Biochemist: Carboxylates are costly to pull out of water, and small residues offer little to grip, yet this site on a MOSC domain-containing protein from Actinomycetota has both. How does a nanobody cope?

The target is: MARHASITVGNYAYTAQDARGTLEELNDIWGHYTHASTIPEGWLAGARGYLAEMSSLAGITLPPLENVDSAFAAVHTSVMEKYDDLTEPQIESLLAAMWRFFPTMRSLELEHTGAVAHLHASKGLPKKSIDTAVIGWNGVQGDVQSWRVGHGRPWQALCIWSTDAIDTLRAEGHPISPGFAGENITVSGIPSGAFRPGAHFRIGTVRGFLTSYAIPCKQNNEWFTNKDFKRMSHERGDECRLYAMVTTCGTIGIGDTFELFTDR

The starting nanobody is: QVQLQESGGGLVQAGGSLRLSCAASGYTGSIDLMAWYRQAPGKEREFVAAITLDGSTNYADSVKGRFTISRDNAKNTVYLQMNSLKPEDTAVYYCAARLKRGGYYRLYWGQGTQVTVSS

Co-folded model of the target and the binder:
């Protein structure tokens, strides 16, 4: 029988129906960071603290930290090898620690300023255009991501894309428009390649953190010439969408300033 | 610094023609895609036409058969020949160029040129 585990974000309680699978998914998010960029020095300080906490919670020996990427792999592998021996409170503490890590990972600088060009929420694709969005811990109020992995998952609460990416794909001949691929927020004025896992953003009082690249799904075949929906994969260029977690809730509207904080 | 400068806009009667030009300067590499977009007052910017470095073209359905895009790679210049113009073609026309700067491919945009088609 699969083990359940619960974590709380603000006033939102998320219960993982398969705690092992959830730990594995969060470990995979690390892979997106190593794919997206070289690990910056500011991130290293947060990463050492995280690895020490995870090792303590799981009762494993902290590995040498000279190569942080190898240390991440070693800690996460050891946790998964020890999983069947962990108590339920240990598993819940590990999930909570992994959750806390993303928002406190590193100090970032404002690098890009753009605007909310489009907002979308609805069941199915294309998503319906809306003028304002209420952003909660689990995403946009009234939104359903029924054919996306991670229903109700806090680390995939929002899907973000750029007008730069959409305009590029249109010029390449793809019949794609804002909201067709299911993004909630379409941002203008920022290069699509600047959006990467590990960055955070601010829209007025709303704050969030980019967690992973969104993997293209064949449900988007219709919007791509020759059904080449994988053209929006991060492996094929910068024209990819990103998932985000919400770190401060609030309401946003079309035309609001979008501030992106990245490492310089 | 990369600069895109449009020219050739103006006022024309329905059924008439205009030719837009856009020259890219301040860039020493190849520009892999050049395009035209347009924006009418109170409307969203929309794609018009694009041409790749190797000469492949794409057109919005609304302009196919009436507009022709071409480029002169030696001059980093793109042209848009607009024939059989209609009042709904009235818009600010923007040139765009996809090129790599600072480690990213991105679209660079001109300031726009007004095209007004009177009935």
């Amino acid at each position: 029988m699969a083990r359940h585990a619960s974590i709380t974000v603000g006033n939102y309680a998320y219960t993982a129906q398969d705690a092992r699978g959830t730990l594995e998914e969060l470990n995979d998010i690390w892979g997106h960071y190593t794919h997206a960029s070289t690990i910056p020095e500011g991130w290293l300080a947060g990463a050492r603290g995280y690895l020490a906490e995870m090792s303590s919670l799981a009762g494993i020996t902290l590995p040498p930290l000279e190569n942080v990427d190898s240390a991440f792999a070693a800690v996460h592998t050891s946790v998964m090898e020890k999983y069947d021996d962990l108590t339920e409170p240990q598993i819940e503490s590990l999930l909570a620690a992994m959750w806390r890590f993303f928002p406190t990972m590193r100090s970032l600088e404002l690098e890009h300023t753009g605007a909310v060009a489009h907002l979308h929420a609805s069941k199915g694709l294309p998503k319906k255009s809306i003028d304002t969005a209420v952003i909660g811990w689990n995403g946009v109020q009234g939104d359903v991501q029924s054919w996306r992995v991670g229903h109700g998952r806090p680390w995939q609460a929002l899907c973000i894309w750029s007008t730069d990416a959409i305009d590029t794909l249109r010029a390449e001949g793809h019949p794609i428009s804002p909201g067709f691929a299911g993004e909630n927020i379409t941002v203008s004025g920022i290069p699509s390649g600047a959006f990467r896992p590990g960055a955070h953003f601010r829209i007025g009082t709303v704050r969030g953190f980019l967690t992973s690249y969104a993997i293209p799904c064949k449900q988007n075949n219709e919007w791509f010439t020759n059904k080449d929906f994988k053209r929006m994969s991060h492996e094929r260029g910068d024209e990819c969408r990103l998932y985000a977690m919400v770190t401060t809730c609030g309401t946003i509207g079309i035309g609001d300033t979008f501030e992106l904080f990245t490492d310089r | 610094q990369v600069q895109l400068q449009e020219s050739g806009g103006g006022l024309v009667q329905a059924g008439g023609s205009l030719r837009l030009s856009c020259a890219a300067s301040g860039y020493t590499g190849s520009i892999d895609l050049m395009a035209w977009y347009r924006q009418a007052p109170g409307k969203e910017r929309e794609f018009v036409a694009a041409i790749t470095l190797d000469g492949s073209t794409n057109y919005a359905d609304s302009v196919k058969g009436r507009f022709t895009i071409s480029r002169d790679n030696a001059k980093n210049t793109v042209y848009l020949q607009m024939n059989s113009l209609k009042p709904e073609d009235t818009a600010v026309y923007y040139c765009a160029a996809r090129l790599k700067r600072g480690g990213y491919y991105r679209l660079y945009w001109g300031q726009g040129t007004q095209v007004t088609v009177s009935s």

Structural biologist: All the structures and outcomes here come from computation, and none from experiment. Numbering runs sequentially along each chain, without an antibody scheme. At the start, the nanobody's framework and loops meet a helix carrying target residues D164, D167, T168 and A171, while CDR3 also reaches the target's P191, G193 and A194.

Biochemist: What happens with R98K and R106W together in CDR3?

Structural biologist: The pair is predicted to strengthen binding greatly, and this mutant becomes the current lead. Binder R98 forms a salt bridge with target E239 and rests against T168, but lies near the like charge of R231. K98 keeps that bridge, adds another to D164 and hydrogen-bonds to T168. Binder R106 contacts only target P191, whereas the broad ring of W106 covers G189, I190 and P191. Binder Y104 also gains a hydrogen bond to target E111. Both replacements carry forward, though this comparison cannot divide the credit.

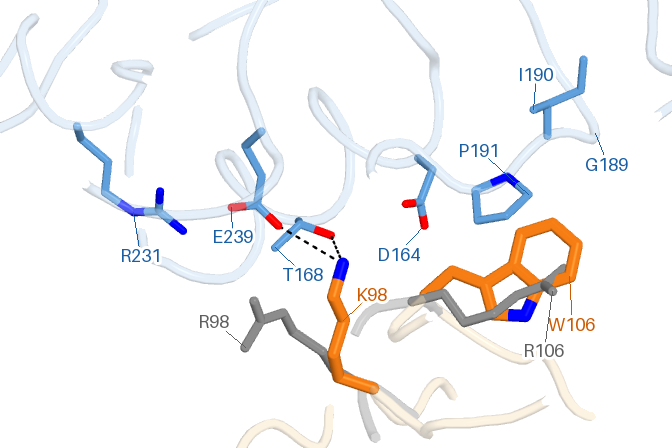
R98K and R106W, with old side chains in gray and new ones in orange, among blue target residues including D164, T168, I190, P191 and E239. In every panel, a dashed line is a polar contact in that particular model; the text counts only contacts that most of the models share.

Biochemist: How about L33F in CDR1 with Y105E in CDR3?

Structural biologist: Predicted binding is much weaker than for the current lead. Binder L33 sits against target A171, and F33 reaches T168 as well. Binder position 105 only grazes target D164 and P191, whichever residue it holds. The ring might crowd the helix, or the glutamate might repel D164, but the contacts don't settle it.

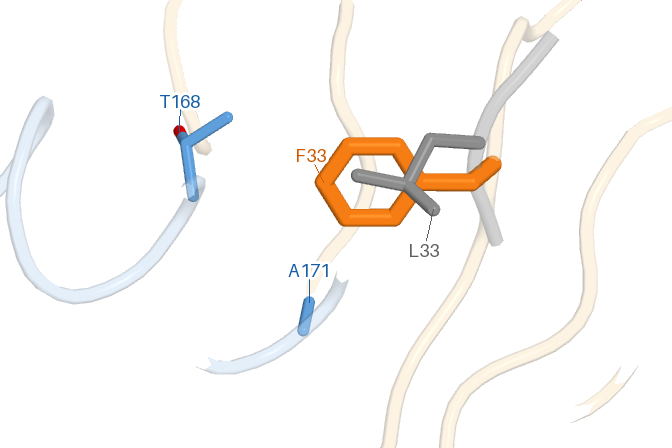
L33F beside target T168 and A171.

Biochemist: And W106R, which restores the arginine while keeping K98?

Structural biologist: That is predicted to weaken binding sharply. Arginine retains target P191 but gives up G189 and I190, and binder K98 loses its salt bridge to target D164 and hydrogen bond to T168. This isolates the tryptophan's value: it probably both covers the target loop and steadies the neighbouring polar contacts.

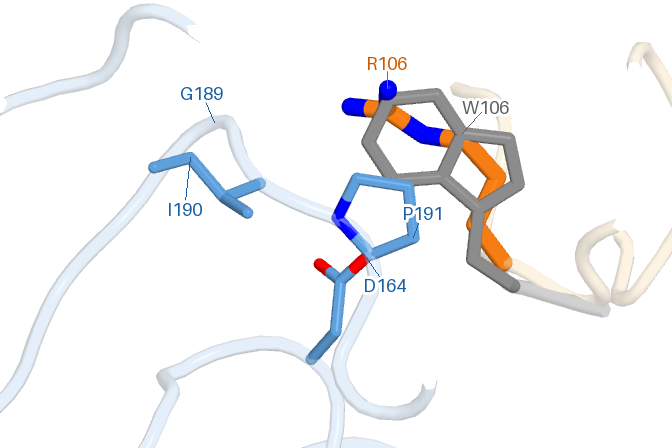
W106R with target D164, G189, I190 and P191.

Biochemist: What does Y104S do in CDR3?

Structural biologist: It brings a large drop in predicted binding. In the current lead, Y104 hydrogen-bonds to target E111 and R196 and lies against E111, H112, P191, G193 and A194. The serine mutant cannot be placed reliably. Serine keeps a hydroxyl, but presumably lacks the reach and surface that the ring supplies.

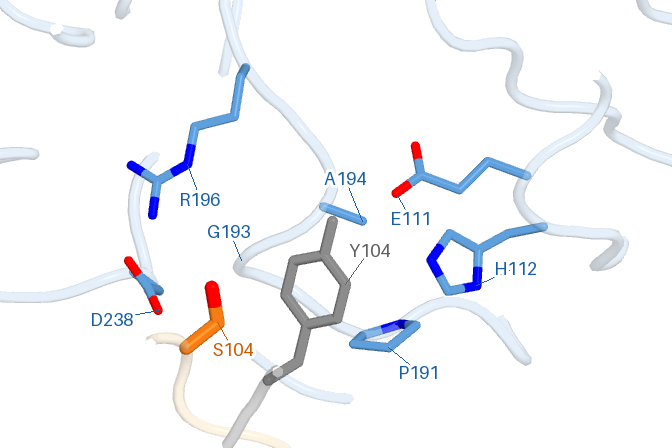
Y104S amid target residues including E111, H112, P191, A194 and R196.

Biochemist: Suppose the lysine becomes a neutral amide, K98Q?

Structural biologist: Binding is expected to be far weaker. No dependable pose emerges, so the new contacts are unknown. Glutamine can donate hydrogen bonds, but cannot reproduce lysine's salt bridges to target D164 and E239, which is a likely cost.

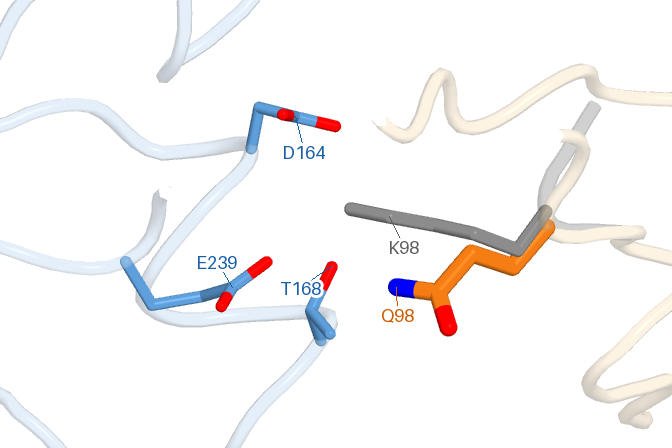
K98Q laid onto the earlier design's pose, with target D164, T168 and E239.

Biochemist: What about A35F, in CDR1?

Structural biologist: This replacement is predicted to weaken binding substantially. Alanine hardly reaches target A171, while phenylalanine presses against it. Binder L107 gains packing against target D164 but loses its backbone hydrogen bond there, and binder K98 loses its bonds to D164 and T168. The added bulk may shift the nanobody enough to spoil that polar network.

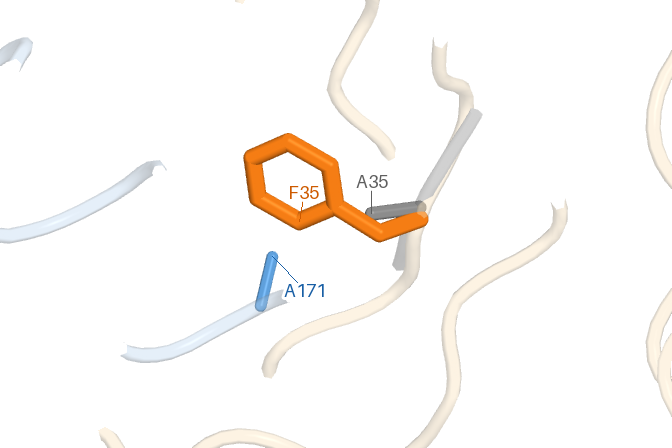
A35F next to target A171.

Biochemist: How does K98Y fare?

Structural biologist: Modelled binding falls steeply, and the mutant's position on the target is uncertain. Tyrosine is bulkier than lysine and, like glutamine, uncharged. Both results suggest that the space between target D164 and E239 suits a positive charge.

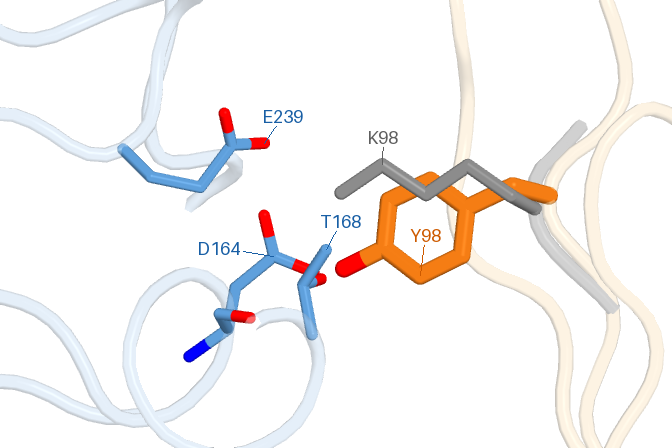
K98Y superimposed on the earlier design's pose, near target D164, T168 and E239.

Biochemist: And N58Y in CDR2 combined with Y104M?

Structural biologist: Together they are predicted to weaken binding greatly. In the current lead, N58 rests on target G173, and Y104 spans the patch from E111 to R196. Neither new side chain has trustworthy contacts. Methionine lacks tyrosine's ring and hydroxyl, but either replacement could be responsible.

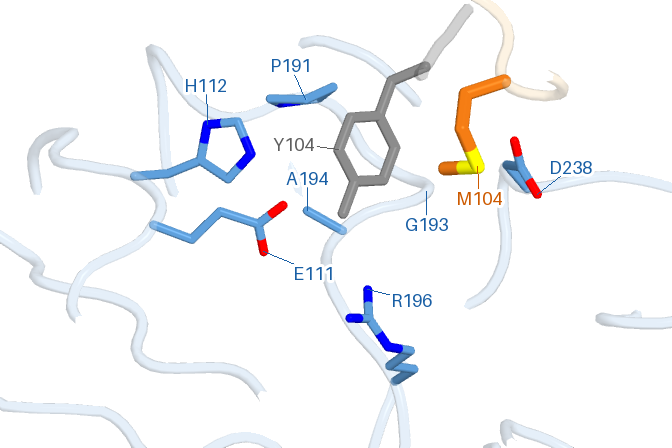
Y104M laid onto the earlier design's pose, with target residues including E111, H112, P191 and R196.

Biochemist: What if CDR3 takes two smaller residues, W106A and L107S?

Structural biologist: Much weaker binding is predicted, with no convincing arrangement of the complex. Alanine is unlikely to cover target G189 through P191 as tryptophan does. Binder L107 leans on target D167 and hydrogen-bonds to D164 through its backbone. Serine could keep that bond in principle, but offers less packing surface. Its own effect isn't separable here.

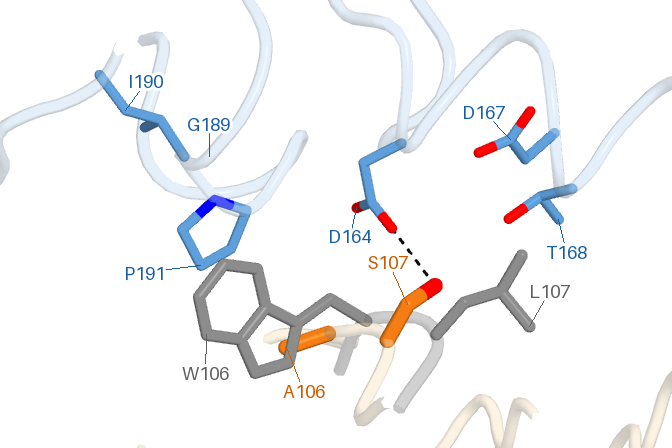
W106A and L107S with target D164, D167, T168 and G189 through P191.

Biochemist: What comes of A50M in CDR2 with W106K?

Structural biologist: This mutant is also predicted to bind far more weakly, and its pose is unresolved. Binder A50 already touches target A171, so methionine may lack room. Lysine, like arginine, offers no ring to lay over target G189 through P191. Both explanations are inferences, and either or both may apply.

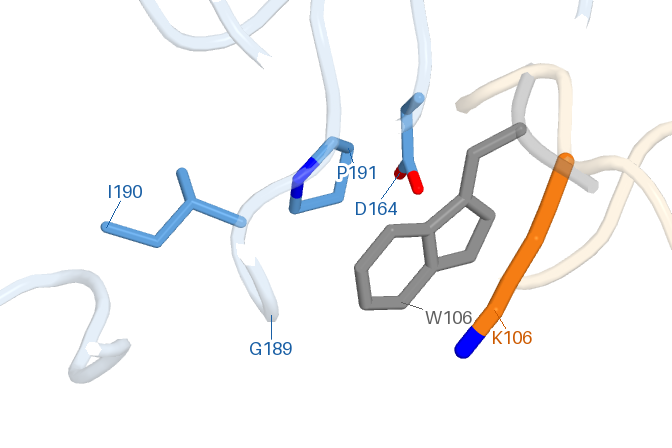
W106K beside target D164, G189, I190 and P191.

Biochemist: How about two arginines in CDR3, Y104R and Y105R?

Structural biologist: They weaken predicted binding by a wide margin. Binder R104 hydrogen-bonds to the backbone of target G193 and touches A194, but lacks tyrosine's bonds to E111 and R196. It also sits near target R196 and R264, where repulsion is plausible. Binder position 105 merely trades glancing contact with target D164 and P191 for glancing contact with D238.

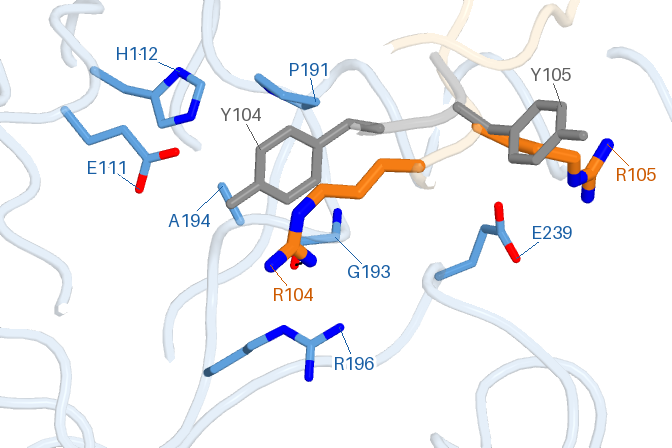
Y104R and Y105R with target residues including E111, G193, A194 and R196.

Biochemist: And Y104R alone?

Structural biologist: It is predicted to weaken binding severely, even with Y105 intact. There is no reliable pose to interpret, but every mutant lacking Y104 fares poorly, consistent with this patch preferring a ring tipped with a hydroxyl.

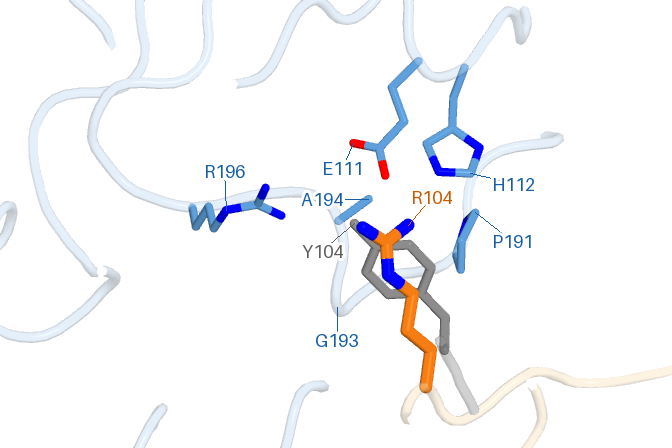
Y104R overlaid on the earlier design's pose, with target E111, H112, P191, G193, A194 and R196.

Biochemist: What does N58Y do by itself?

Structural biologist: Computed binding is again much weaker. Asparagine fits against target G173, whereas the tyrosine mutant has no well-defined placement. A large ring may not fit so near the target's backbone. This also means the earlier paired loss cannot be pinned on Y104M.

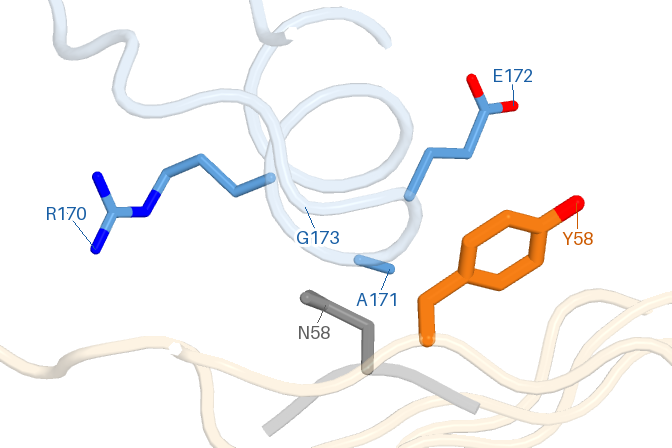
N58Y near target R170, A171, E172 and G173.

Biochemist: What about T52F, in CDR2?

Structural biologist: T52F is predicted to strengthen binding, and this mutant becomes the current lead. Threonine makes no consistent contact with the target, while phenylalanine reaches target E172. The ring probably adds buried surface at the end of the helix, since even glutamate has methylene groups to pack against.

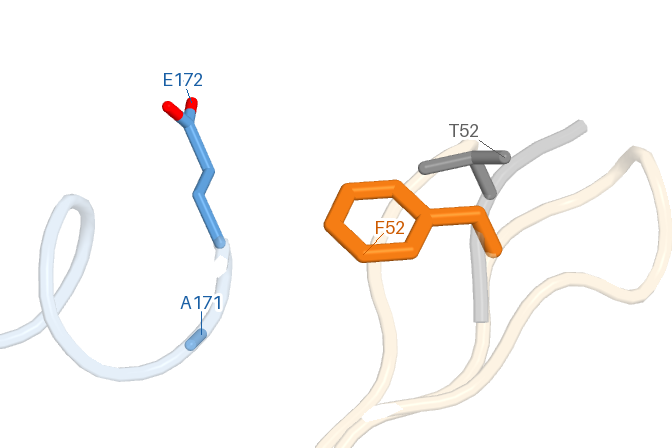
T52F with target A171 and E172.

Biochemist: Which design comes out best overall?

Structural biologist: The one carrying T52F, R98K and R106W. It is predicted to bind far more strongly than the start, with moderate confidence in the interface. Its sequence is: QVQLQESGGGLVQAGGSLRLSCAASGYTGSIDLMAWYRQAPGKEREFVAAIFLDGSTNYADSVKGRFTISRDNAKNTVYLQMNSLKPEDTAVYYCAAKLKRGGYYWLYWGQGTQVTVSS

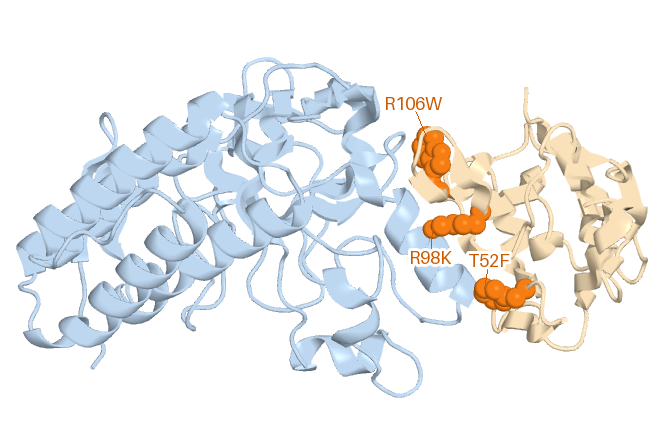
The whole final complex, with the target pale blue, the binder pale orange and side chains that differ from the start as orange spheres.

Biochemist: So what does this target want from a binder?

Structural biologist: The predictions favor aromatic rings at particular binder positions: W106 over target G189 through P191, Y104 against H112, P191, G193 and A194, and F52 on E172. They also favor lysine over glutamine or tyrosine at binder position 98, bonded to target T168 and E239. Its bridge to D164 and the hydrogen bonds of Y104 are absent from the final model, so those are less certain.

Around the target helix, binder L33, F47 and A50 meet A171, while binder Y37, R45, L107 and W109 engage D167, though none is varied alone. The predictions favor keeping binder A35 small and retaining N58, which hydrogen-bonds to the backbone of target A171 and E172 in the final model. They disfavor bulky rings at binder positions 35 and 58, loss of the charge at 98, and small or positively charged side chains at 104 and 106.